Fitting an antibody to a transposase surface

The surface this binder covers spans several strands of a transposase, a neighbouring helix and the loops around them. It is rich in arginine and lysine, with aromatic and aliphatic side chains in between. The binder is an antibody Fv. All structures and changes in binding here come from computation, not experiment.

Target sequence: MDILRHSYRKKGQIEFWFDEFPHSPAVLTPIRHYYFVRYVKWSRHDPPVTRKDLEKMEILANTMLGTLQDYRKRKAYKSPLS

Starting binder: VH: QVQLQESGPGLVKPSETLSLTCTVSGGSISDDDYAWGWIRQPPGKGLEWIGSIYNGEDTAYNPSLKSRVTISVDTSKNQFSLKMNSMTAADTAVYYCARLDDAGGNYRVLLNRLYFAYWGQGTLVTVSS VL: QSALTQPPSVSGAPGQRVAISCTGSSANLGENSYVHWYQQLPRTAPKLLIYGNDKRPSGVPDRFSGSQSGTSASLVITGLQPEDEADYFCQSFDFDDEAFVFGTGTKVTVL

A model of the two together, with the target as the first chain:
Amino acid sequence: MDILRHSYRKKGQIEFWFDEFPHSPAVLTPIRHYYFVRYVKWSRHDPPVTRKDLEKMEILANTMLGTLQDYRKRKAYKSPLS
Amino acid sequence: QVQLQESGPGLVKPSETLSLTCTVSGGSISDDDYAWGWIRQPPGKGLEWIGSIYNGEDTAYNPSLKSRVTISVDTSKNQFSLKMNSMTAADTAVYYCARLDDAGGNYRVLLNRLYFAYWGQGTLVTVSS
Amino acid sequence: QSALTQPPSVSGAPGQRVAISCTGSSANLGENSYVHWYQQLPRTAPKLLIYGNDKRPSGVPDRFSGSQSGTSASLVITGLQPEDEADYFCQSFDFDDEAFVFGTGTKVTVL
């Protein structure tokens, strides 16, 4: 999964297009010091968006935005995953 | 099964602040699989979404109410709350709290896929001098 | 206010079929929108009836069905029963307002 393009929105939100979902932009919103996917404008022309896909989108976006370290702390802080 | 119960005053004076609390049982408000929201219904009228909170931090509000609404979470009490300033007679309604579930079924909450899966019983709030 | 448009009322005799329309814009009821439906019996809280356009939660009879096409959604009740007399609301998400929107509501009367 790679970022195709992005555009800035109101309230610091950023819209990202990914190569695996070229018709389905994801809207990321800032929370404290990192970004998370708030929603995906999913198109029936694209595959279903899974939980793993959302995490990849967030990793790629936070890497590009320089906030990956804070994003990773969020996961360790919130979820001892099963 | 998750259960939600609204609590707060049934009568509020004009210009005062409404404060309602929703107590959640049979589930955790810290569960990242769900969002938590408030809806109101004026007597004999339709449903109006007030706002919601996801992961204790991401709030979304009805644009028409946003300037006077705050939603917050108290994880230690398993509760979330609504504050609405500057109440008027037009704000008289039944107020519901609800759990929002994701229609995508992939254990990741996306705002555009949410629906109101479980509702509280509702509490009538009357704004009267 | 972005609201989804529903007919104010529909009626049918027991055993008949009724359909409730829910009409929106491309911003709130378009391609790949998720439309949900709620039943509200008199003096009770709304109850989830249909989610994700066409899915029934456990305990909802199969005589309730949902569909979505274009900028419209539909709730169909077949084999209409007296206990189906209630208000019905659709709900979706408006991408322009970033807000949940409900339909105007439809009263179903069983004759």

Binder residues are tagged HC (heavy chain) or LC (light chain), and untagged residues belong to the target. Numbering runs sequentially along each chain, with no antibody scheme. Each step is compared with the baseline, the best design so far.

1. Problem: Would HC Tyr54His/Asn55Pro with LC Asn32Gly hurt the binder's grip? Solution: Yes, predicted binding weakens. In CDR-H2, HC Tyr54 rests against Phe36 and HC Asn55 hydrogen-bonds to Lys78, while LC Asn32 in CDR-L1 bonds to the Trp42 backbone. Proline and glycine lack those polar side chains, but the variant cannot be placed reliably, so the culprit is unclear.

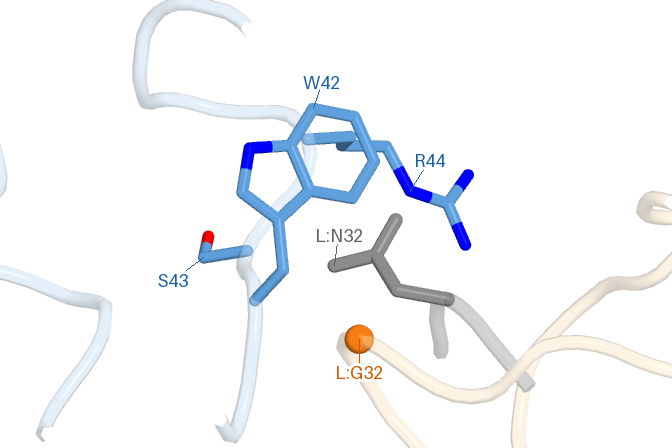
LC Asn32Gly beside Trp42, Ser43 and Arg44, with the old side chain gray, the new one orange and target residues blue. Throughout, dashed lines are the polar contacts of just the one model drawn; the description keeps to bonds found in a majority of the models.

2. Problem: Does HC Leu110Gln with LC Glu98Thr strengthen binding? Solution: No, it is predicted to get weaker. HC Leu110 in CDR-H3 nestles against Tyr39, Val40 and Leu54, and LC Glu98 in CDR-L3 forms salt bridges with Arg9 and Arg38. No dependable structure emerges, but losing either the greasy contact or the charge could be costly.

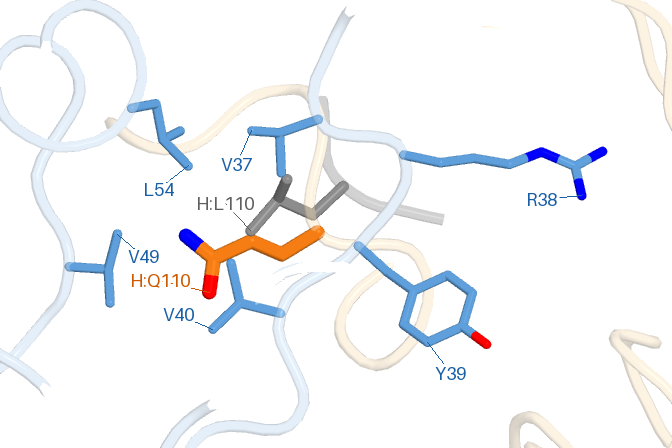
HC Leu110Gln, laid onto the earlier pose, near Tyr39, Val40 and Leu54.

3. Problem: Is HC Leu111Asn bad news for binding? Solution: No, the prediction is neutral. Leucine touches Arg38 and Tyr39 and makes a backbone-to-backbone hydrogen bond with Arg38. Asparagine keeps only the packing against Arg38, the binder shifts, and HC Asp58 loses its salt bridge there. The contacts don't explain why this costs so little. The baseline stays.

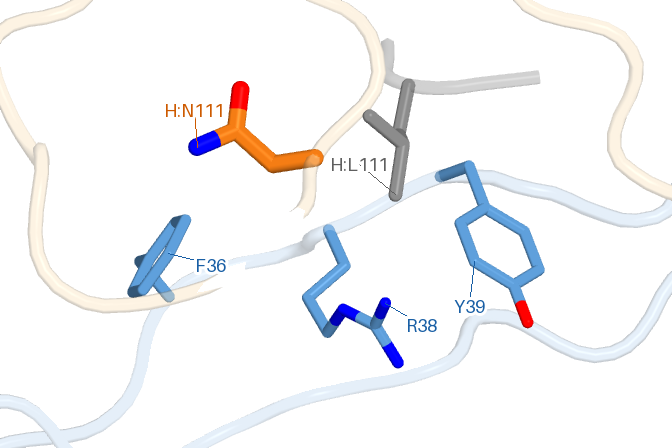
HC Leu111Asn with Phe36, Arg38 and Tyr39.

4. Problem: Would HC Asn106Asp/Leu110Arg/Asn112Asp loosen the grip? Solution: Yes, modelled binding falls. In the baseline, HC Asn106 grazes Arg51, and HC Leu110 and HC Asn112 both lean on Tyr39. The variant's placement is uncertain, though putting charges where CDR-H3 meets hydrophobic side chains is a plausible cause.

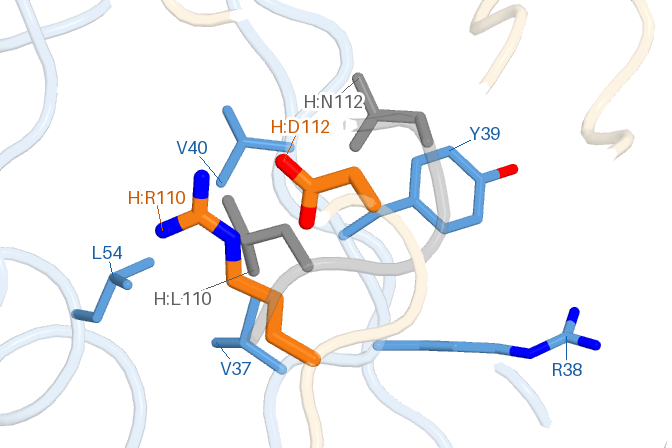
HC Leu110Arg/Asn112Asp near Tyr39, Val40 and Leu54.

5. Problem: Does HC Asn55Phe/Gly56Arg/Asn106Gln tighten binding? Solution: Yes, predicted binding strengthens, and this becomes the baseline. HC Phe55 trades the hydrogen bond to Lys78 for contact with Phe36, which HC Tyr54 gives up. HC Arg56 adds a hydrogen bond to Tyr34 where glycine had no lasting contact, and HC Gln106 drifts from Arg51. The two CDR-H2 mutations are the likelier contributors, though neither is isolated.

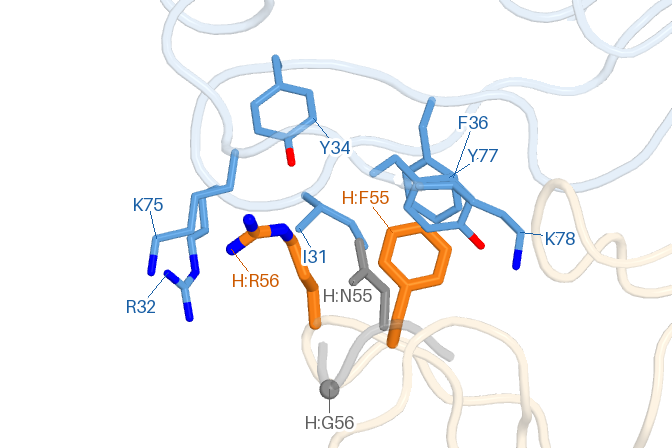
HC Asn55Phe/Gly56Arg among Tyr34, Phe36 and Lys78.

6. Problem: Does HC Asp32Ser/Asn112Lys spell trouble? Solution: Yes, predicted binding suffers badly. HC Asp32 in CDR-H1 only brushes Tyr77, but HC Asn112 lies against Tyr39 and now hydrogen-bonds to the Val40 backbone. There is no trustworthy pose to inspect. A long lysine may fit poorly here, and both mutations make the binder more positive against a basic surface.

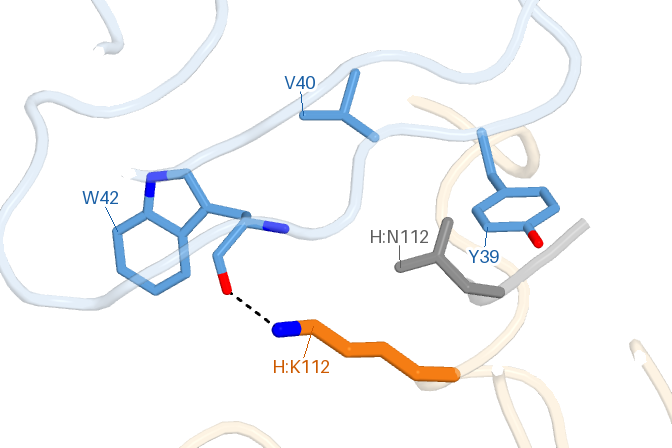
HC Asn112Lys next to Tyr39, Val40 and Trp42.

7. Problem: Would HC Asp32Ser/Arg108Lys with LC Phe95Trp weaken the hold? Solution: Yes, binding is expected to drop. HC Arg108 pairs with Glu58 and hydrogen-bonds to the Val37 backbone, while LC Phe95 sits against Tyr39 and Lys41. Lysine may not bridge both partners, and tryptophan may be too bulky. With the variant's position unresolved, HC Asp32Ser remains a suspect too.

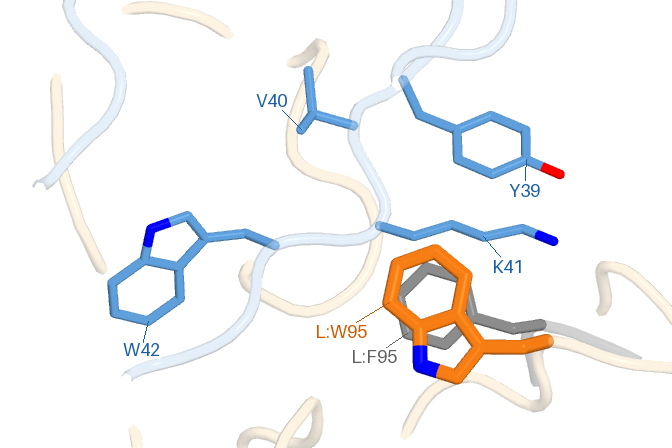
LC Phe95Trp beside Tyr39 and Lys41.

8. Problem: Does HC Leu110Arg alone improve binding? Solution: No, computed binding gets weaker. Leucine contacts Leu54 on the helix, and the arginine variant has no well-defined placement. Together with steps 2 and 4, this suggests the site wants a hydrophobic side chain.

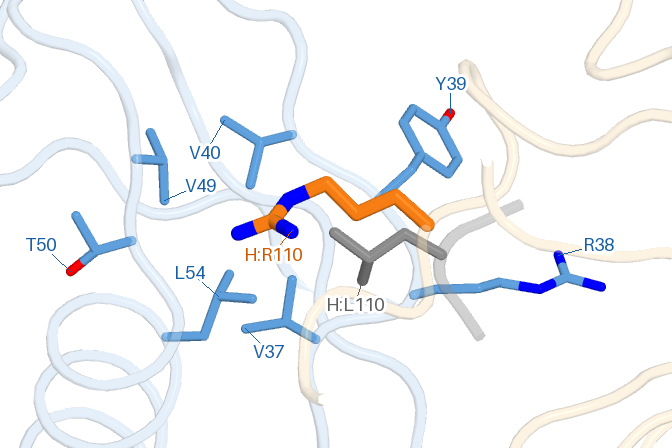
HC Leu110Arg, laid onto the earlier pose, near Val37, Val40 and Leu54.

9. Problem: Is HC Phe55Val a setback? Solution: Yes, predicted binding declines. Phenylalanine rests against Phe36, whereas the valine variant finds no convincing fit. Valine is hydrophobic too, but probably too short to replace the ring.

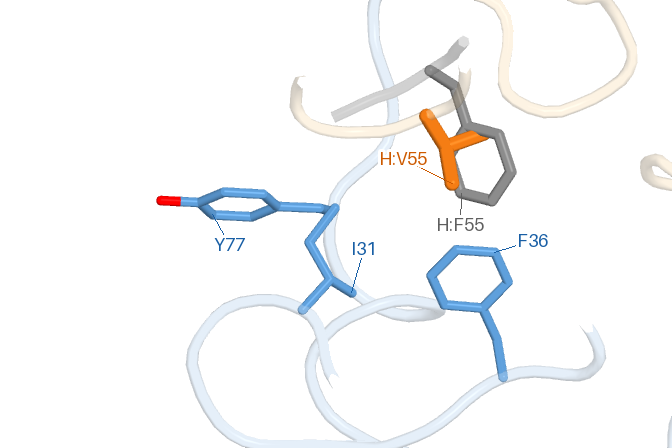
HC Phe55Val with Ile31, Phe36 and Tyr77.

10. Problem: Would HC Tyr54Leu with LC Asn32Arg hurt the grip? Solution: No, it is predicted to improve, giving a new baseline. HC Tyr54 has no stable contact left to lose, and leucine just skims Arg38. LC Arg32 keeps the packing against Trp42, adds Lys41, and swaps the Trp42 backbone bond for bonds to the backbones of His23 and Lys41. Its reach may help, although HC Arg56 also switches from Tyr34 to the Lys75 backbone and LC Glu31 gains a bond to Ser43.

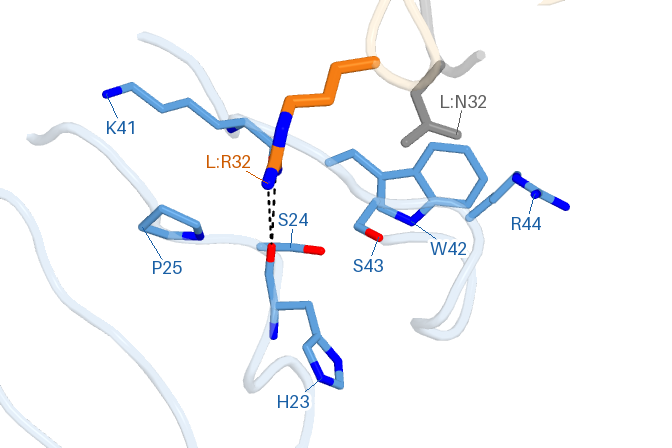
LC Asn32Arg near His23, Lys41 and Trp42.

11. Problem: Does HC Asp33Tyr/Leu111Trp strengthen binding? Solution: Yes, modelled binding rises, and both mutations join the baseline. In CDR-H1, HC Tyr33 reaches Ser79 and Pro80, where aspartate had no regular partner. HC Trp111 keeps the backbone bond and packing with Arg38 but leaves Tyr39. The binder shifts, giving HC Asp32 a salt bridge with Arg32 and bringing HC Phe55 to Ile31. These gains apparently outweigh lost backbone bonds to Val40 and Lys75 and the approach of HC Arg56 to the like-charged Arg32.

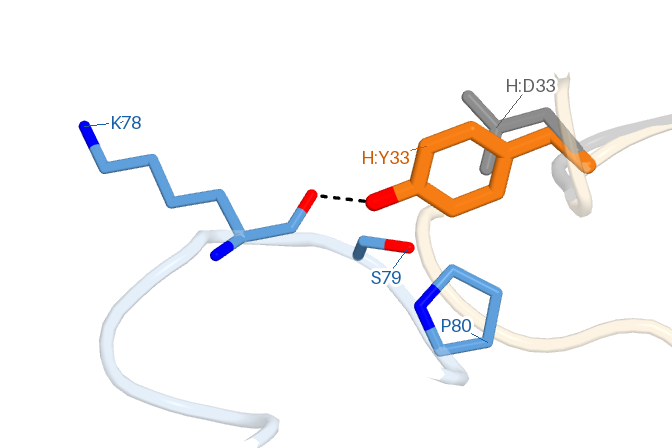
HC Asp33Tyr by Lys78, Ser79 and Pro80, with the old binder laid onto the new pose.

12. Problem: Is HC Phe55Trp bad news? Solution: Yes, binding suffers in the prediction. Phenylalanine now contacts Ile31 and Pro80, but tryptophan merely grazes Lys78. As the binder moves, HC Tyr33 leaves Ser79 and Pro80, and HC Glu57 replaces HC Asp32 in pairing with Arg32. If valine is too small here, tryptophan seems too large.

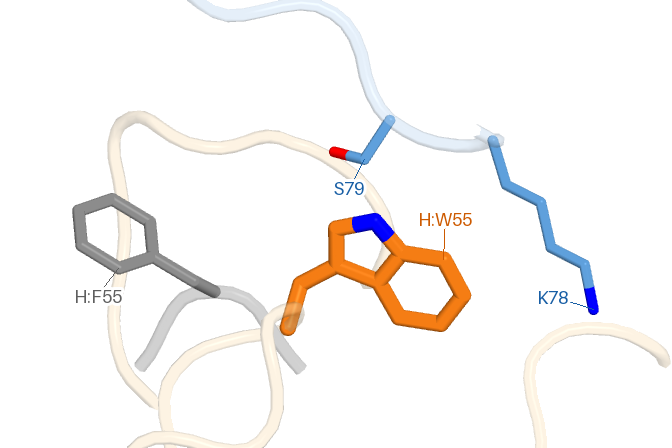
HC Phe55Trp near Lys78 and Ser79, with the old binder laid onto the new pose.

13. Problem: Would HC Tyr33Asp/Arg108Gly cost the binder some grip? Solution: Yes, predicted binding weakens. In a shifted pose, HC Asp33 forms a salt bridge with Arg51 instead of covering Ser79 and Pro80. HC Gly108 hardly reaches the helix and loses arginine's links to Glu58 and Val37. The new charge pairing apparently cannot repay the combined losses.

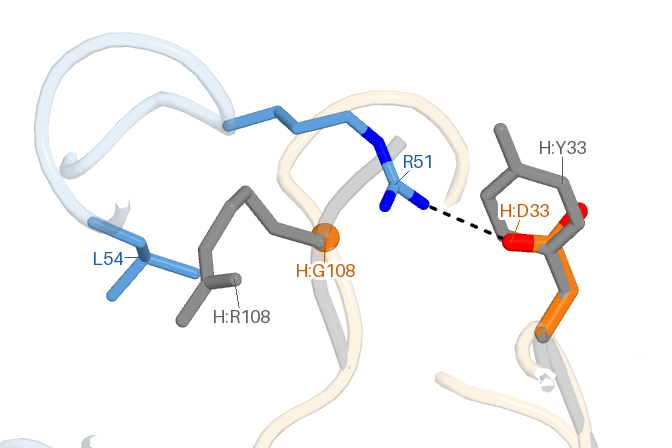
HC Tyr33Asp/Arg108Gly with Arg51 and Leu54, the old binder laid onto the new pose.

14. Problem: Does LC Glu31Tyr/Phe95Tyr/Glu98Phe reinforce binding? Solution: No, it is predicted to get much weaker. LC Glu31 has only slight contact with Arg44, and LC Phe95 lies against Tyr39 and Lys41. LC Glu98 bridges Arg9 and Arg38 and hydrogen-bonds to Tyr39, none of which a phenylalanine side chain can do. That is the likeliest loss, though the variant's pose is too uncertain to tell.

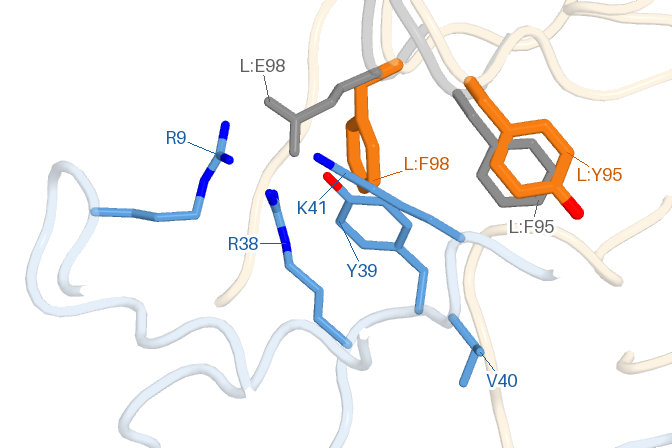
LC Phe95Tyr/Glu98Phe among Arg9, Arg38, Tyr39 and Lys41.

15. Problem: Is HC Gln106Asp harmful? Solution: No, predicted binding rises, and the baseline takes it on. Glutamine only brushes Arg51, while aspartate settles against it. Opposite charges probably help, although no salt bridge appears. Aspartate also features in step 4, where its companion mutations may have masked a benefit.

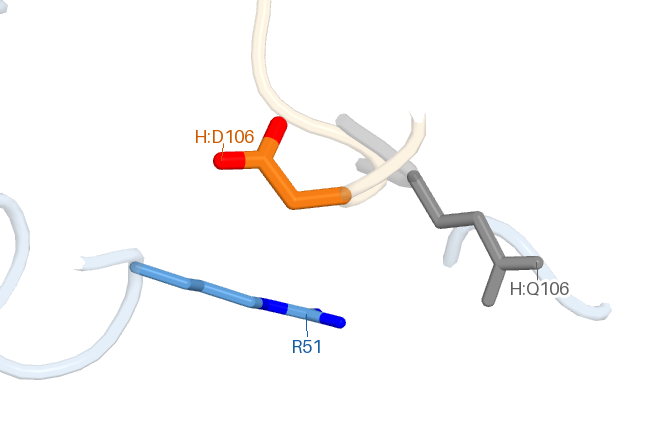
HC Gln106Asp beside Arg51.

16. Problem: Would LC Glu31Arg/Arg32Phe hurt the grip? Solution: Yes, computed binding weakens. LC Arg31 loses glutamate's faint contact with Arg44, while LC Phe32 retains arginine's contact with Trp42 and adds Pro48. The contacts don't clearly explain the drop, though replacing an acid with a base near Arg44 may contribute.

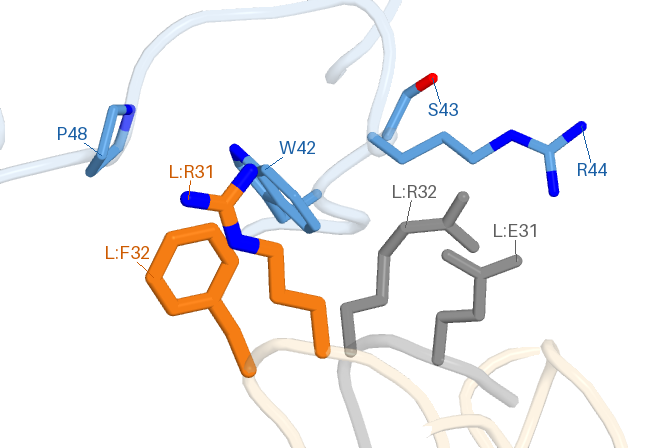
LC Glu31Arg/Arg32Phe near Trp42, Arg44 and Pro48.

The best design comes from step 15 and is predicted to bind far better than the start, with a confidently modelled interface. It carries HC Asp33Tyr/Tyr54Leu/Asn55Phe/Gly56Arg/Asn106Asp/Leu111Trp and LC Asn32Arg.

Final binder: VH: QVQLQESGPGLVKPSETLSLTCTVSGGSISDDYYAWGWIRQPPGKGLEWIGSILFREDTAYNPSLKSRVTISVDTSKNQFSLKMNSMTAADTAVYYCARLDDAGGDYRVLWNRLYFAYWGQGTLVTVSS VL: QSALTQPPSVSGAPGQRVAISCTGSSANLGERSYVHWYQQLPRTAPKLLIYGNDKRPSGVPDRFSGSQSGTSASLVITGLQPEDEADYFCQSFDFDDEAFVFGTGTKVTVL

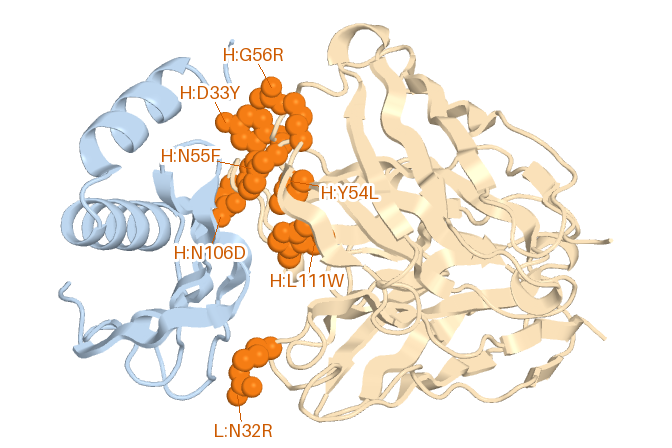
The final complex, with the target pale blue, the binder pale orange and side chains that differ from the start as orange spheres.

So what does this target want? The predictions favor a binder centred on Arg38 and Tyr39. HC Asp58 and LC Glu98 supply acids for Arg38, HC Thr59 and HC Trp111 make backbone hydrogen bonds to it, and HC Asn112, LC Phe93 and LC Phe95 surround Tyr39. At the helix, they favor a hydrophobic HC Leu110 against Leu54, HC Arg108 opposite Glu58 and a short acid at HC 106 beside Arg51. Around the edges, HC Phe55 suits Ile31 and Phe36, HC Tyr33 covers Pro80, HC Asp32 pairs with Arg32 and LC Arg32 meets Trp42.

The clearest things to avoid are arginine at HC 110 and swapping HC Phe55 for valine or tryptophan. On evidence from combined mutations only, the predictions also disfavor removing the acid at LC 98, charging HC 112 or replacing HC Arg108.